Designing a minibinder against the chaperone CesT

The target is a Tir chaperone family protein, CesT, from Roseateles; the sequence used may be a single domain. The site spans several strands and neighbouring loops and reaches a helix, mixing nonpolar and charged side chains.

Target sequence: MFKSTETLYADLAKTLGVAELPADASGSLELTIGDDSTVILFAEDEYSLMLVAPVMPLPANLDYGLVLWLMRRNFYDSPLAPFRVSCDAAGTLVLWGRVPIEGMSGAALGSLIEALAAQSNLVREELGFGGDAAAEAS

Starting 65-residue binder: SREEALRVLEDLVNDSGLTEEERELLRESKDEARRIIEESDDPREIKKALVMIKIRIKALKLARR

Here is the predicted structure of the unmutated complex.
């Protein structure tokens, strides 16, 4: 039996205790976790679901120590696993994961979403000093 | 459709609640998204362009603290 994003989101809605999870016109689902975390879900294709937690724009004066800290977050045994921290071409720092749609349950997806949100908050807090320093220099 | 995607792009930015300074920081990203929507024949690429704008908007808002 093929599982679709529609079926998976219905299962997630049950897990979260809400009637439905409304995807927007772009086909993505935006979730607010706790007070200030955002996780965005979207199907990359028929087989893969992307989970993305926006963190912040990269600070202008990110020092070497913070860059090294970010690189270490991607090591295989870090608390970030199975997620990754990266920035896109516009310099937006994100945490992301790619999971198969087949075999994913709403409960497992809910756990991944909460873990990703927690890690995005941790990363944002660690990097806030670098961004603050750049703003003061101007 | 292409026309719907362009409307979604405009709505995402206009309804974002971003300051004028933040909208300027987003300008290049929005222009790139518009170009992709206008030029691409791949619906998945168009969807990704819209999702990337959502991601960038949220990152800007989260940086406010």
């Amino acid at each position: 039996m093929f599982k679709s994003t529609e079926t998976l989101y219905a299962d997630l809605a049950k897990t979260l205790g809400v009637a439905e999870l409304p995807a927007d016109a772009s086909g993505s689902l935006e979730l607010t976790i706790g007070d200030d975390s955002t996780v965005i879900l979207f199907a990359e294709d028929e087989y893969s679901l992307m989970l993305v937690a926006p963190v912040m724009p990269l600070p202008a004066n990110l020092d070497y120590g913070l860059v090294l800290w970010l690189m270490r977050r991607n090591f295989y045994d870090s608390p970030l696993a199975p997620f990754r921290v990266s920035c896109d071409a516009a310099g937006t720092l994100v945490l992301w994961g790619r999971v198969p749609i087949e075999g994913m349950s709403g409960a497992a997806l809910g756990s991944l979403i909460e873990a990703l949100a927690a890690q995005s908050n941790l990363v944002r807090e660690e990097l806030g000093f670098g961004g603050d320093a750049a703003a003061e220099a101007s | 459709s292409r026309e719907e995607a362009l409307r979604v792009l405009e709505d995402l930015v206009n309804d974002s609640g971003l300051t004028e300074e933040e909208r300027e920081l987003l300008r290049e990203s929005k222009d790139e998204a518009r170009r992709i929507i206008e030029e691409s024949d791949d619906p998945r690429e168009i969807k990704k362009a819209l999702v990337m704008i959502k991601i960038r908007i949220k990152a800007l808002k989260l940086a406010r603290r």

All structures and outcomes here are model predictions, untested by experiment. Each mutant is built from and compared with the current lead, initially the starting design, which docks through its third helix.

1. What happens on changing the binder's lysine 54 to aspartate, arginine 56 to leucine and alanine 59 to valine? Result: The modelled interaction gets much weaker, and the mutant cannot be reliably placed. In the lead, Lys54 and Arg56 form salt bridges with target Asp24 and Asp88, while Ala59 rests on target Met56. Losing both charge pairs is a plausible cause.

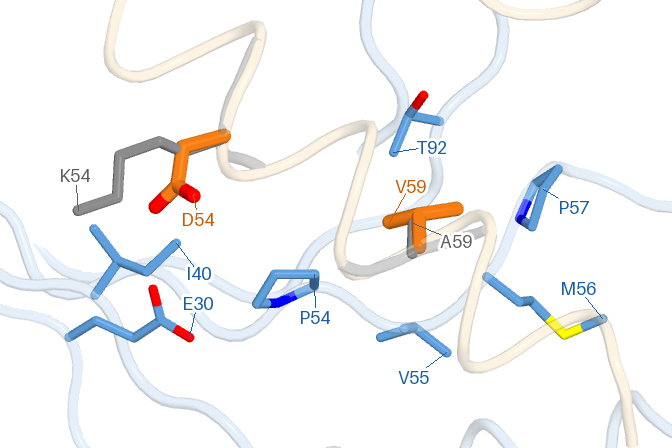
Lysine 54 to aspartate and alanine 59 to valine, overlaid on the earlier pose near target Glu30 and Met56, with old side chains gray, new ones orange and target residues blue. Dashes in these pictures mark polar contacts in a single prediction; a bond that most other predictions lack is treated as absent in the text.

2. What about lysine 47 to glutamine? Result: This is a better predicted binder and becomes the current lead. Lysine lies against target Ser26 and Gly27, whereas glutamine hydrogen-bonds to the Ser26 backbone, probably anchoring the helix to that loop.

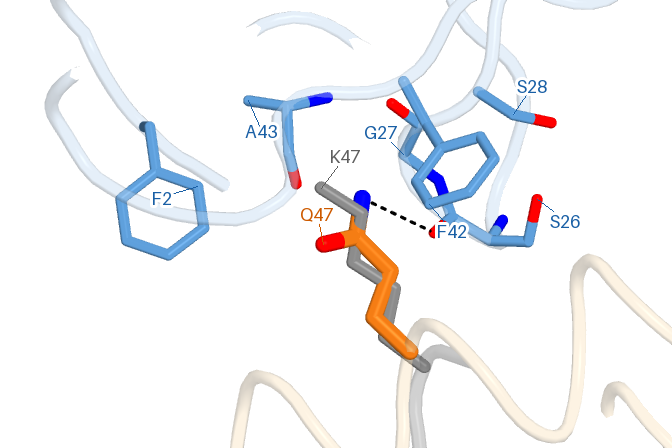
Lysine 47 to glutamine, beside target Ser26 and Gly27.

3. How do arginine 44 to aspartate, leucine 50 to lysine and isoleucine 55 to glutamine fare? Result: They are predicted to be severely damaging, leaving no dependable pose. The lead's Arg44 contacts target Phe2 and Asp45, and its Leu50 grazes target Ser26. Its Ile55 sits on target Val52 and Pro54, a nonpolar patch that may suit glutamine poorly.

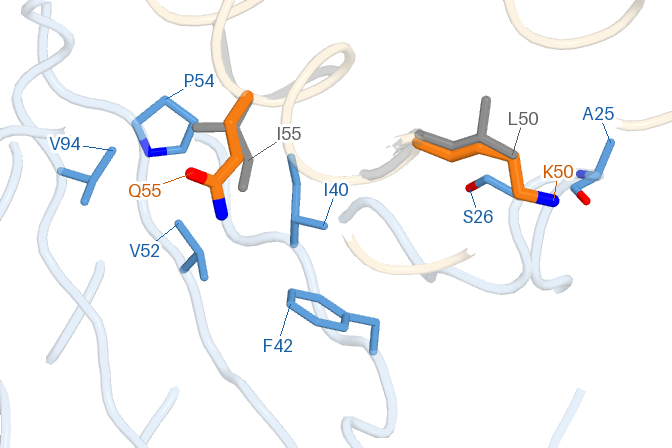
Isoleucine 55 to glutamine and leucine 50 to lysine, overlaid on the earlier pose near target Ser26, Val52 and Pro54.

4. What follows from lysine 58 to leucine, arginine 64 to tyrosine and arginine 65 to leucine? Result: The modelled interaction gets weaker. Positions 58 and 65 lose salt bridges to target Glu30 and Asp36. Leu58 adds contact with target Ile40 and Tyr64 brushes target Asp132, apparently too little to compensate.

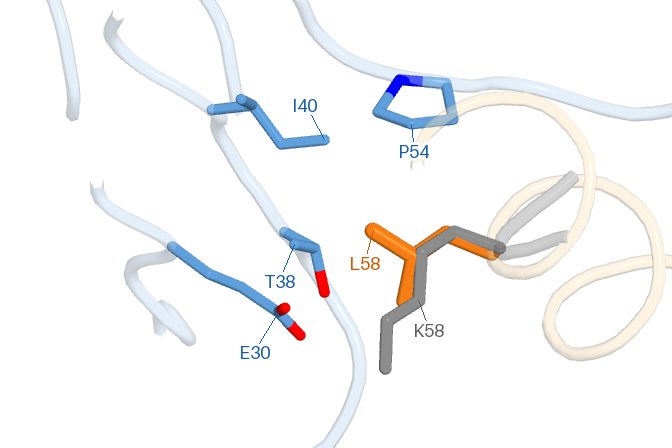
Lysine 58 to leucine, near target Glu30, Ile40 and Pro54.

5. What does leucine 50 to tryptophan do? Result: It is predicted to be tolerated, without displacing the lead. The larger ring makes fuller contact with target Ser26, but binder Met52 leaves target Asp88, perhaps offsetting the gain.

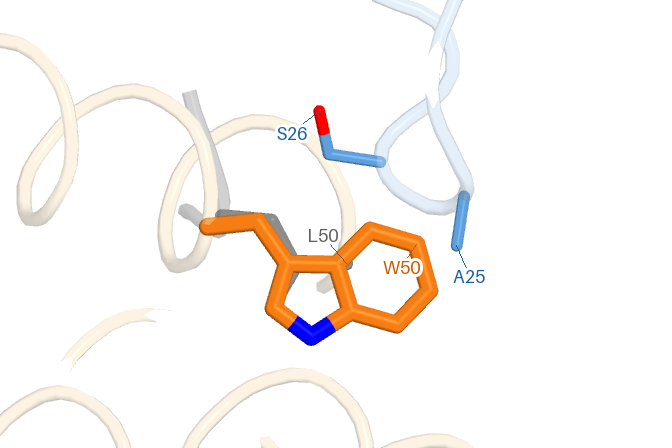
Leucine 50 to tryptophan, beside target Ala25 and Ser26.

6. What about serine 29 to aspartate, lysine 54 to arginine and arginine 65 to leucine? Result: The mutant is a poorer predicted binder. Position 54 keeps salt bridges to target Asp24 and Glu30, and position 29 still skims target Ala90. The likelier cost is two lost bridges, from position 65 to target Asp36 and binder Arg56 to target Asp88.

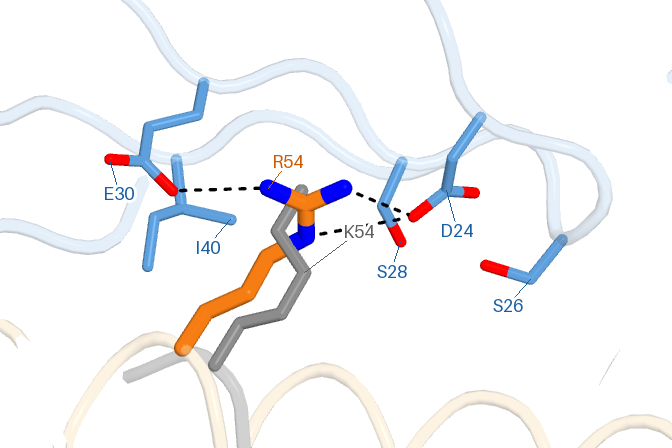
Lysine 54 to arginine, near target Asp24, Glu30 and Ile40.

7. How do valine 51 to isoleucine, lysine 58 to glutamine and leucine 60 to phenylalanine compare? Result: The modelled interaction is about unchanged. Ile51 reaches target Ser28 as well as Phe42, and Phe60 stays on target Pro57. Gln58 trades a salt bridge for hydrogen bonds to target Glu30 and Thr38, suggesting that charge is dispensable there.

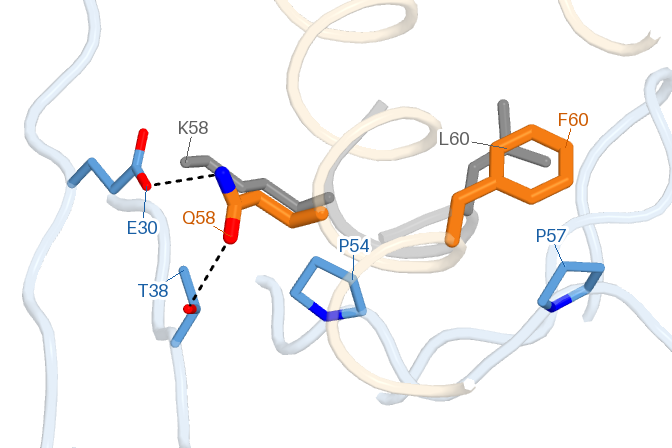
Lysine 58 to glutamine and leucine 60 to phenylalanine, with target Glu30, Thr38 and Pro57.

8. What comes of valine 51 to methionine, leucine 60 to glycine and alanine 63 to lysine? Result: Predicted binding is far poorer, with no trustworthy placement. The original residues touch target Phe42, Pro57 and, faintly, Met56. Methionine may fit badly or glycine may loosen the helix, but the changes cannot be separated.

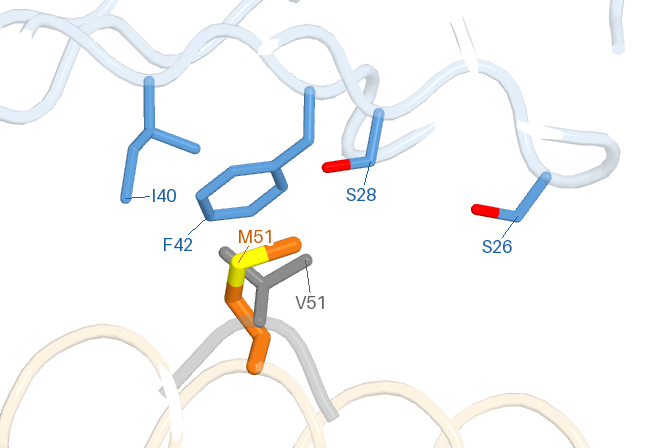
Valine 51 to methionine, near target Ser28 and Phe42.

9. What about leucine 50 to tryptophan, lysine 58 to glutamine and leucine 62 to glutamine? Result: The modelled interaction gets stronger, and all three enter the current lead. Trp50 and Gln58 repeat their contacts from mutants 5 and 7. Where leucine only packed, Gln62 hydrogen-bonds to the target's Arg124 and Asp36 backbone, and binder Arg65 gains a hydrogen bond to target Asn121. This polar network may explain the gain, though Gln62 is not tested alone.

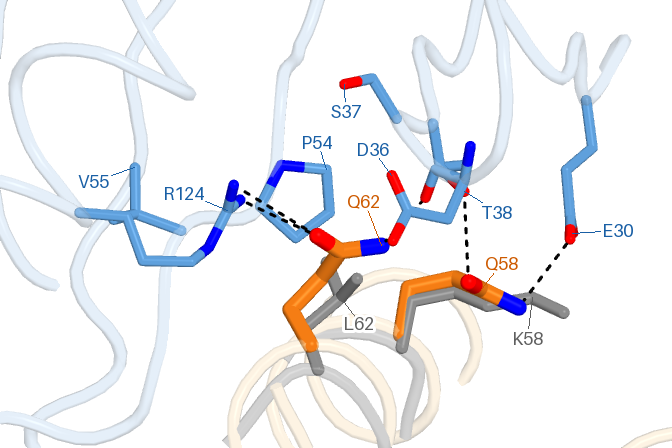
Leucine 62 and lysine 58 to glutamine, with target Glu30, Asp36, Thr38 and Arg124.

10. What does serine 29 to histidine do? Result: It is predicted to be damaging. This second-helix position goes from skimming target Ala90 to resting against it, and binder Ala63 gains contact with target Pro57. These contacts do not explain the decline.

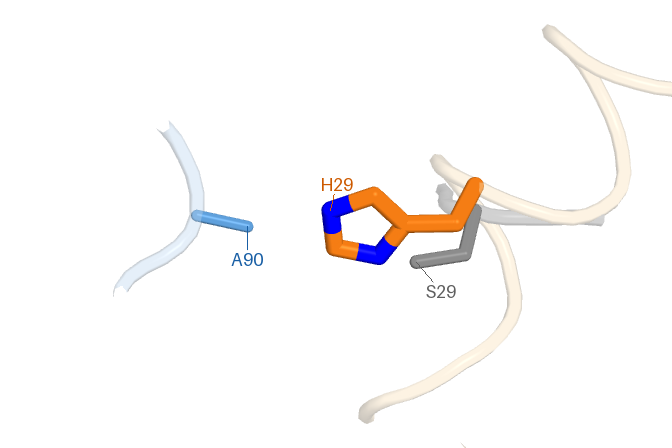
Serine 29 to histidine, beside target Ala90.

11. How do leucine 12 to isoleucine, arginine 27 to alanine and valine 51 to isoleucine fare? Result: The set is predicted to be advantageous and gives the new lead. Ile51 adds contact with target Ser28, which loses its hydrogen bond to binder Lys54. Position 12 shifts its faint contact from target Asp24 to Ser26, while position 27 stays off the interface. Fuller packing may help, but mutant 7 carries Ile51 without a gain, so credit is uncertain.

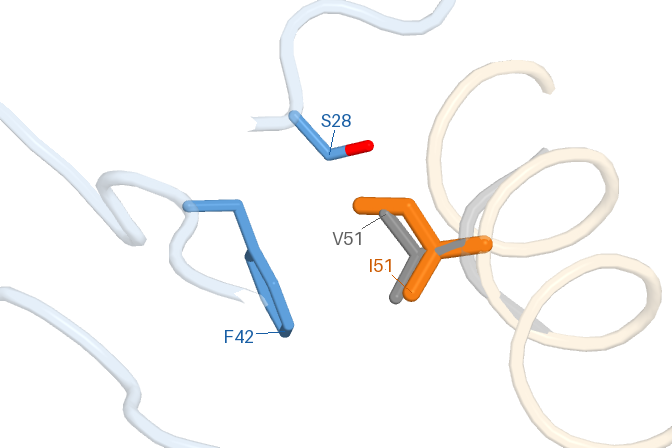
Valine 51 to isoleucine, with target Ser28 and Phe42.

12. What follows from valine 8 to isoleucine, glutamate 21 to alanine and serine 29 to histidine? Result: A much poorer predicted binder emerges. Position 8 still meets target Ala25, and position 21 has no steady partner. His29 hydrogen-bonds to the target's Ala90 backbone, while binder Arg56 swaps its salt bridge with target Asp88 for hydrogen bonds to Ala90 and Thr92, possibly a costly exchange.

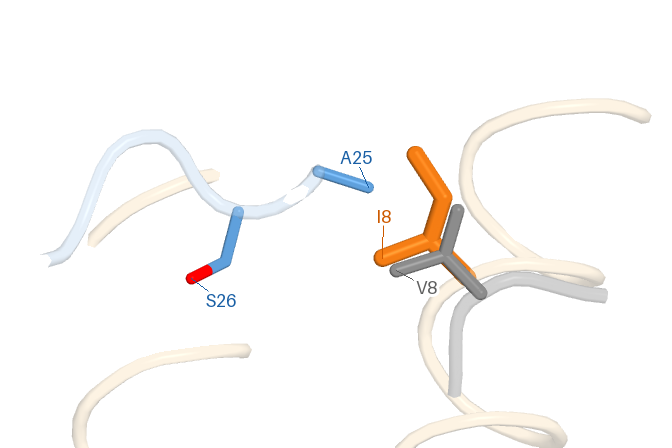
Valine 8 to isoleucine, near target Ala25 and Ser26.

13. What about serine 29 to tryptophan, glutamine 62 to serine and arginine 65 to serine? Result: The modelled interaction weakens sharply. The serines seem too short to keep the bonds to target Asp36, Asn121 and Arg124. Trp29 settles against target Ala90, while binder Arg56 loses both that contact and its bridge to target Asp88.

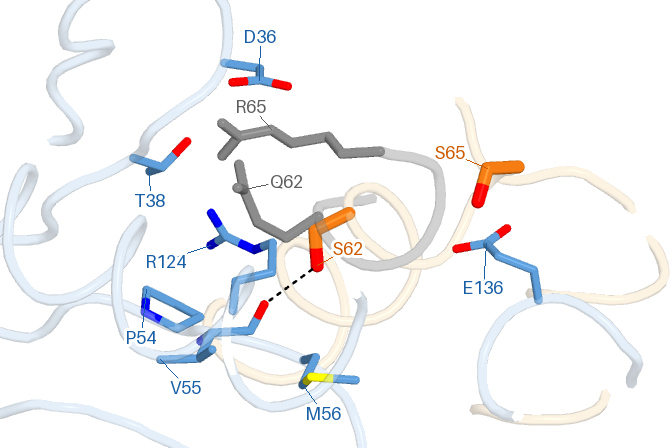
Glutamine 62 and arginine 65 to serine, near target Asp36 and Arg124.

14. What comes of arginine 44 to aspartate, isoleucine 55 to valine and leucine 60 to phenylalanine? Result: Predicted binding holds about level, and the lead stays. Val55 preserves the nonpolar contact with target Val52 and Pro54, Phe60 leans more fully on target Pro57, and position 44 loses only a glancing contact with target Glu44. This points to positions 50 or 55 as the trouble in mutant 3.

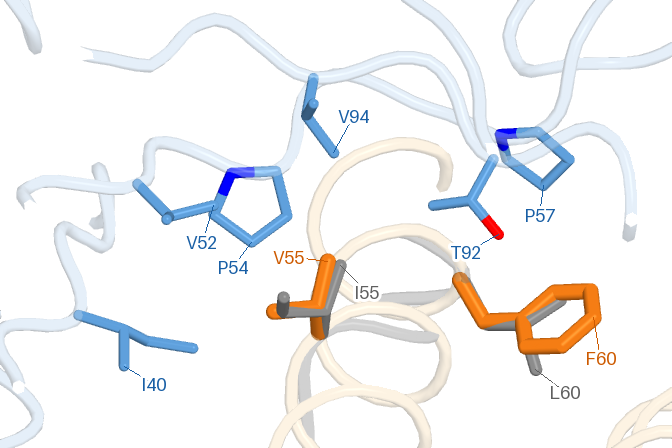
Isoleucine 55 to valine and leucine 60 to phenylalanine, with target Val52, Pro54 and Pro57.

15. How do glutamine 47 to asparagine, tryptophan 50 to histidine and arginine 65 to serine compare? Result: Together they are predicted to be damaging. Asn47 still hydrogen-bonds to target Ser26, but His50 loses hold of that residue, and Ser65 gives up target Asp36 and Asn121. Binder Lys54 also loses its bridge to target Glu30. Shorter side chains apparently lack the reach.

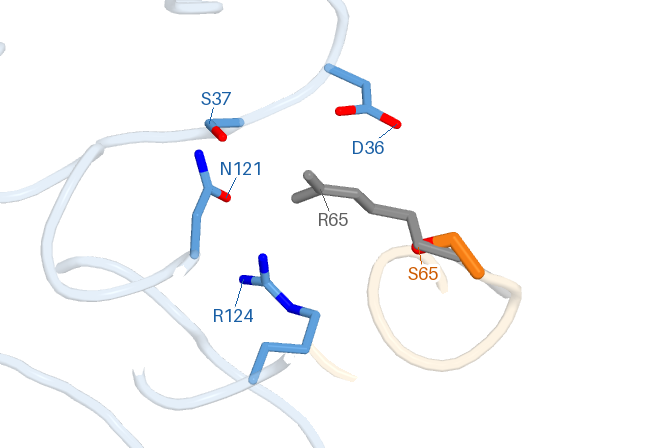
Arginine 65 to serine, near target Asp36, Asn121 and Arg124.

16. What about isoleucine 51 to lysine, glutamine 58 to leucine and leucine 60 to phenylalanine? Result: The mutant is a far poorer predicted binder whose docking is uncertain. Lysine would bring charge against target Phe42, and leucine's side chain cannot hydrogen-bond to target Glu30 or Thr38. Phe60, present in two tolerated mutants, is less suspect.

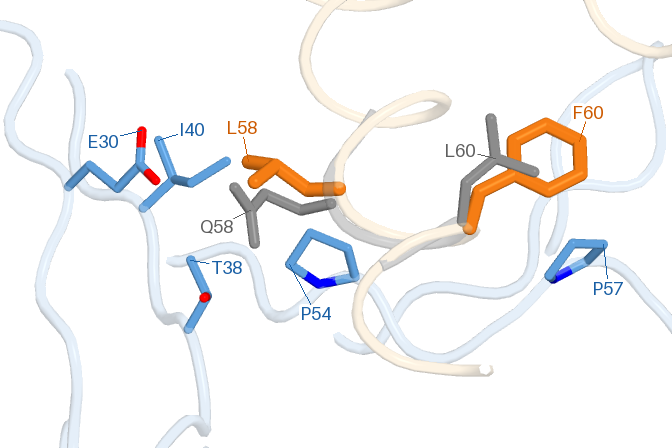
Glutamine 58 to leucine and leucine 60 to phenylalanine, with target Glu30, Thr38 and Pro57.

17. What follows from arginine 44 to tyrosine, glutamine 58 to arginine and glutamine 62 to glutamate? Result: The modelled interaction gets weaker. Tyr44 spreads over target Phe2, Glu44 and Asp45, while Arg58 and Glu62 form salt bridges with target Glu30 and Arg124. These may not repay the glutamines' lost hydrogen bonds, including those to the target's Thr38 and Asp36 backbone.

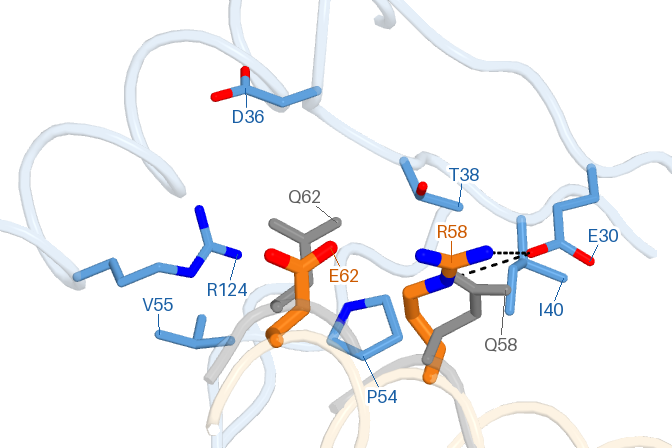
Glutamine 62 to glutamate and glutamine 58 to arginine, with target Glu30, Asp36 and Arg124.

The best design is mutant 11, a far better predicted binder than the start, with a confidently modelled interface. It carries Ile12, Ala27, Gln47, Trp50, Ile51, Gln58 and Gln62.

Final sequence: SREEALRVLEDIVNDSGLTEEERELLAESKDEARRIIEESDDPREIQKAWIMIKIRIQALKQARR

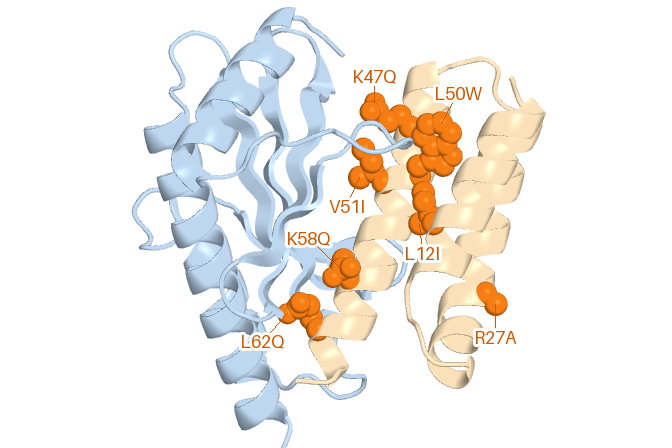
The final complex, with the target pale blue, the binder pale orange and side chains that differ from the start as orange spheres.

The predictions favor a third helix with a nonpolar centre: isoleucine at 51 against target Phe42, and isoleucine or valine at 55 against target Val52 and Pro54. Around it, they favor hydrogen-bonding glutamines at 47 for the target's Ser26 backbone, at 58 for its Glu30 and Thr38, and at 62 for its Asp36 backbone and Arg124. Only the benefit of Gln47 is isolated, while Trp50 alone is tolerated. Positive side chains at 54, 56 and 65 complete the interface, pairing with target Asp24 and Glu30, Asp88, and Asp36, respectively.

Mostly on evidence from combined changes, the predictions disfavor removing those positive charges, putting polar or charged residues at 51 or 55, using leucine at 58, shortening 62, or replacing the binder's small Ser29.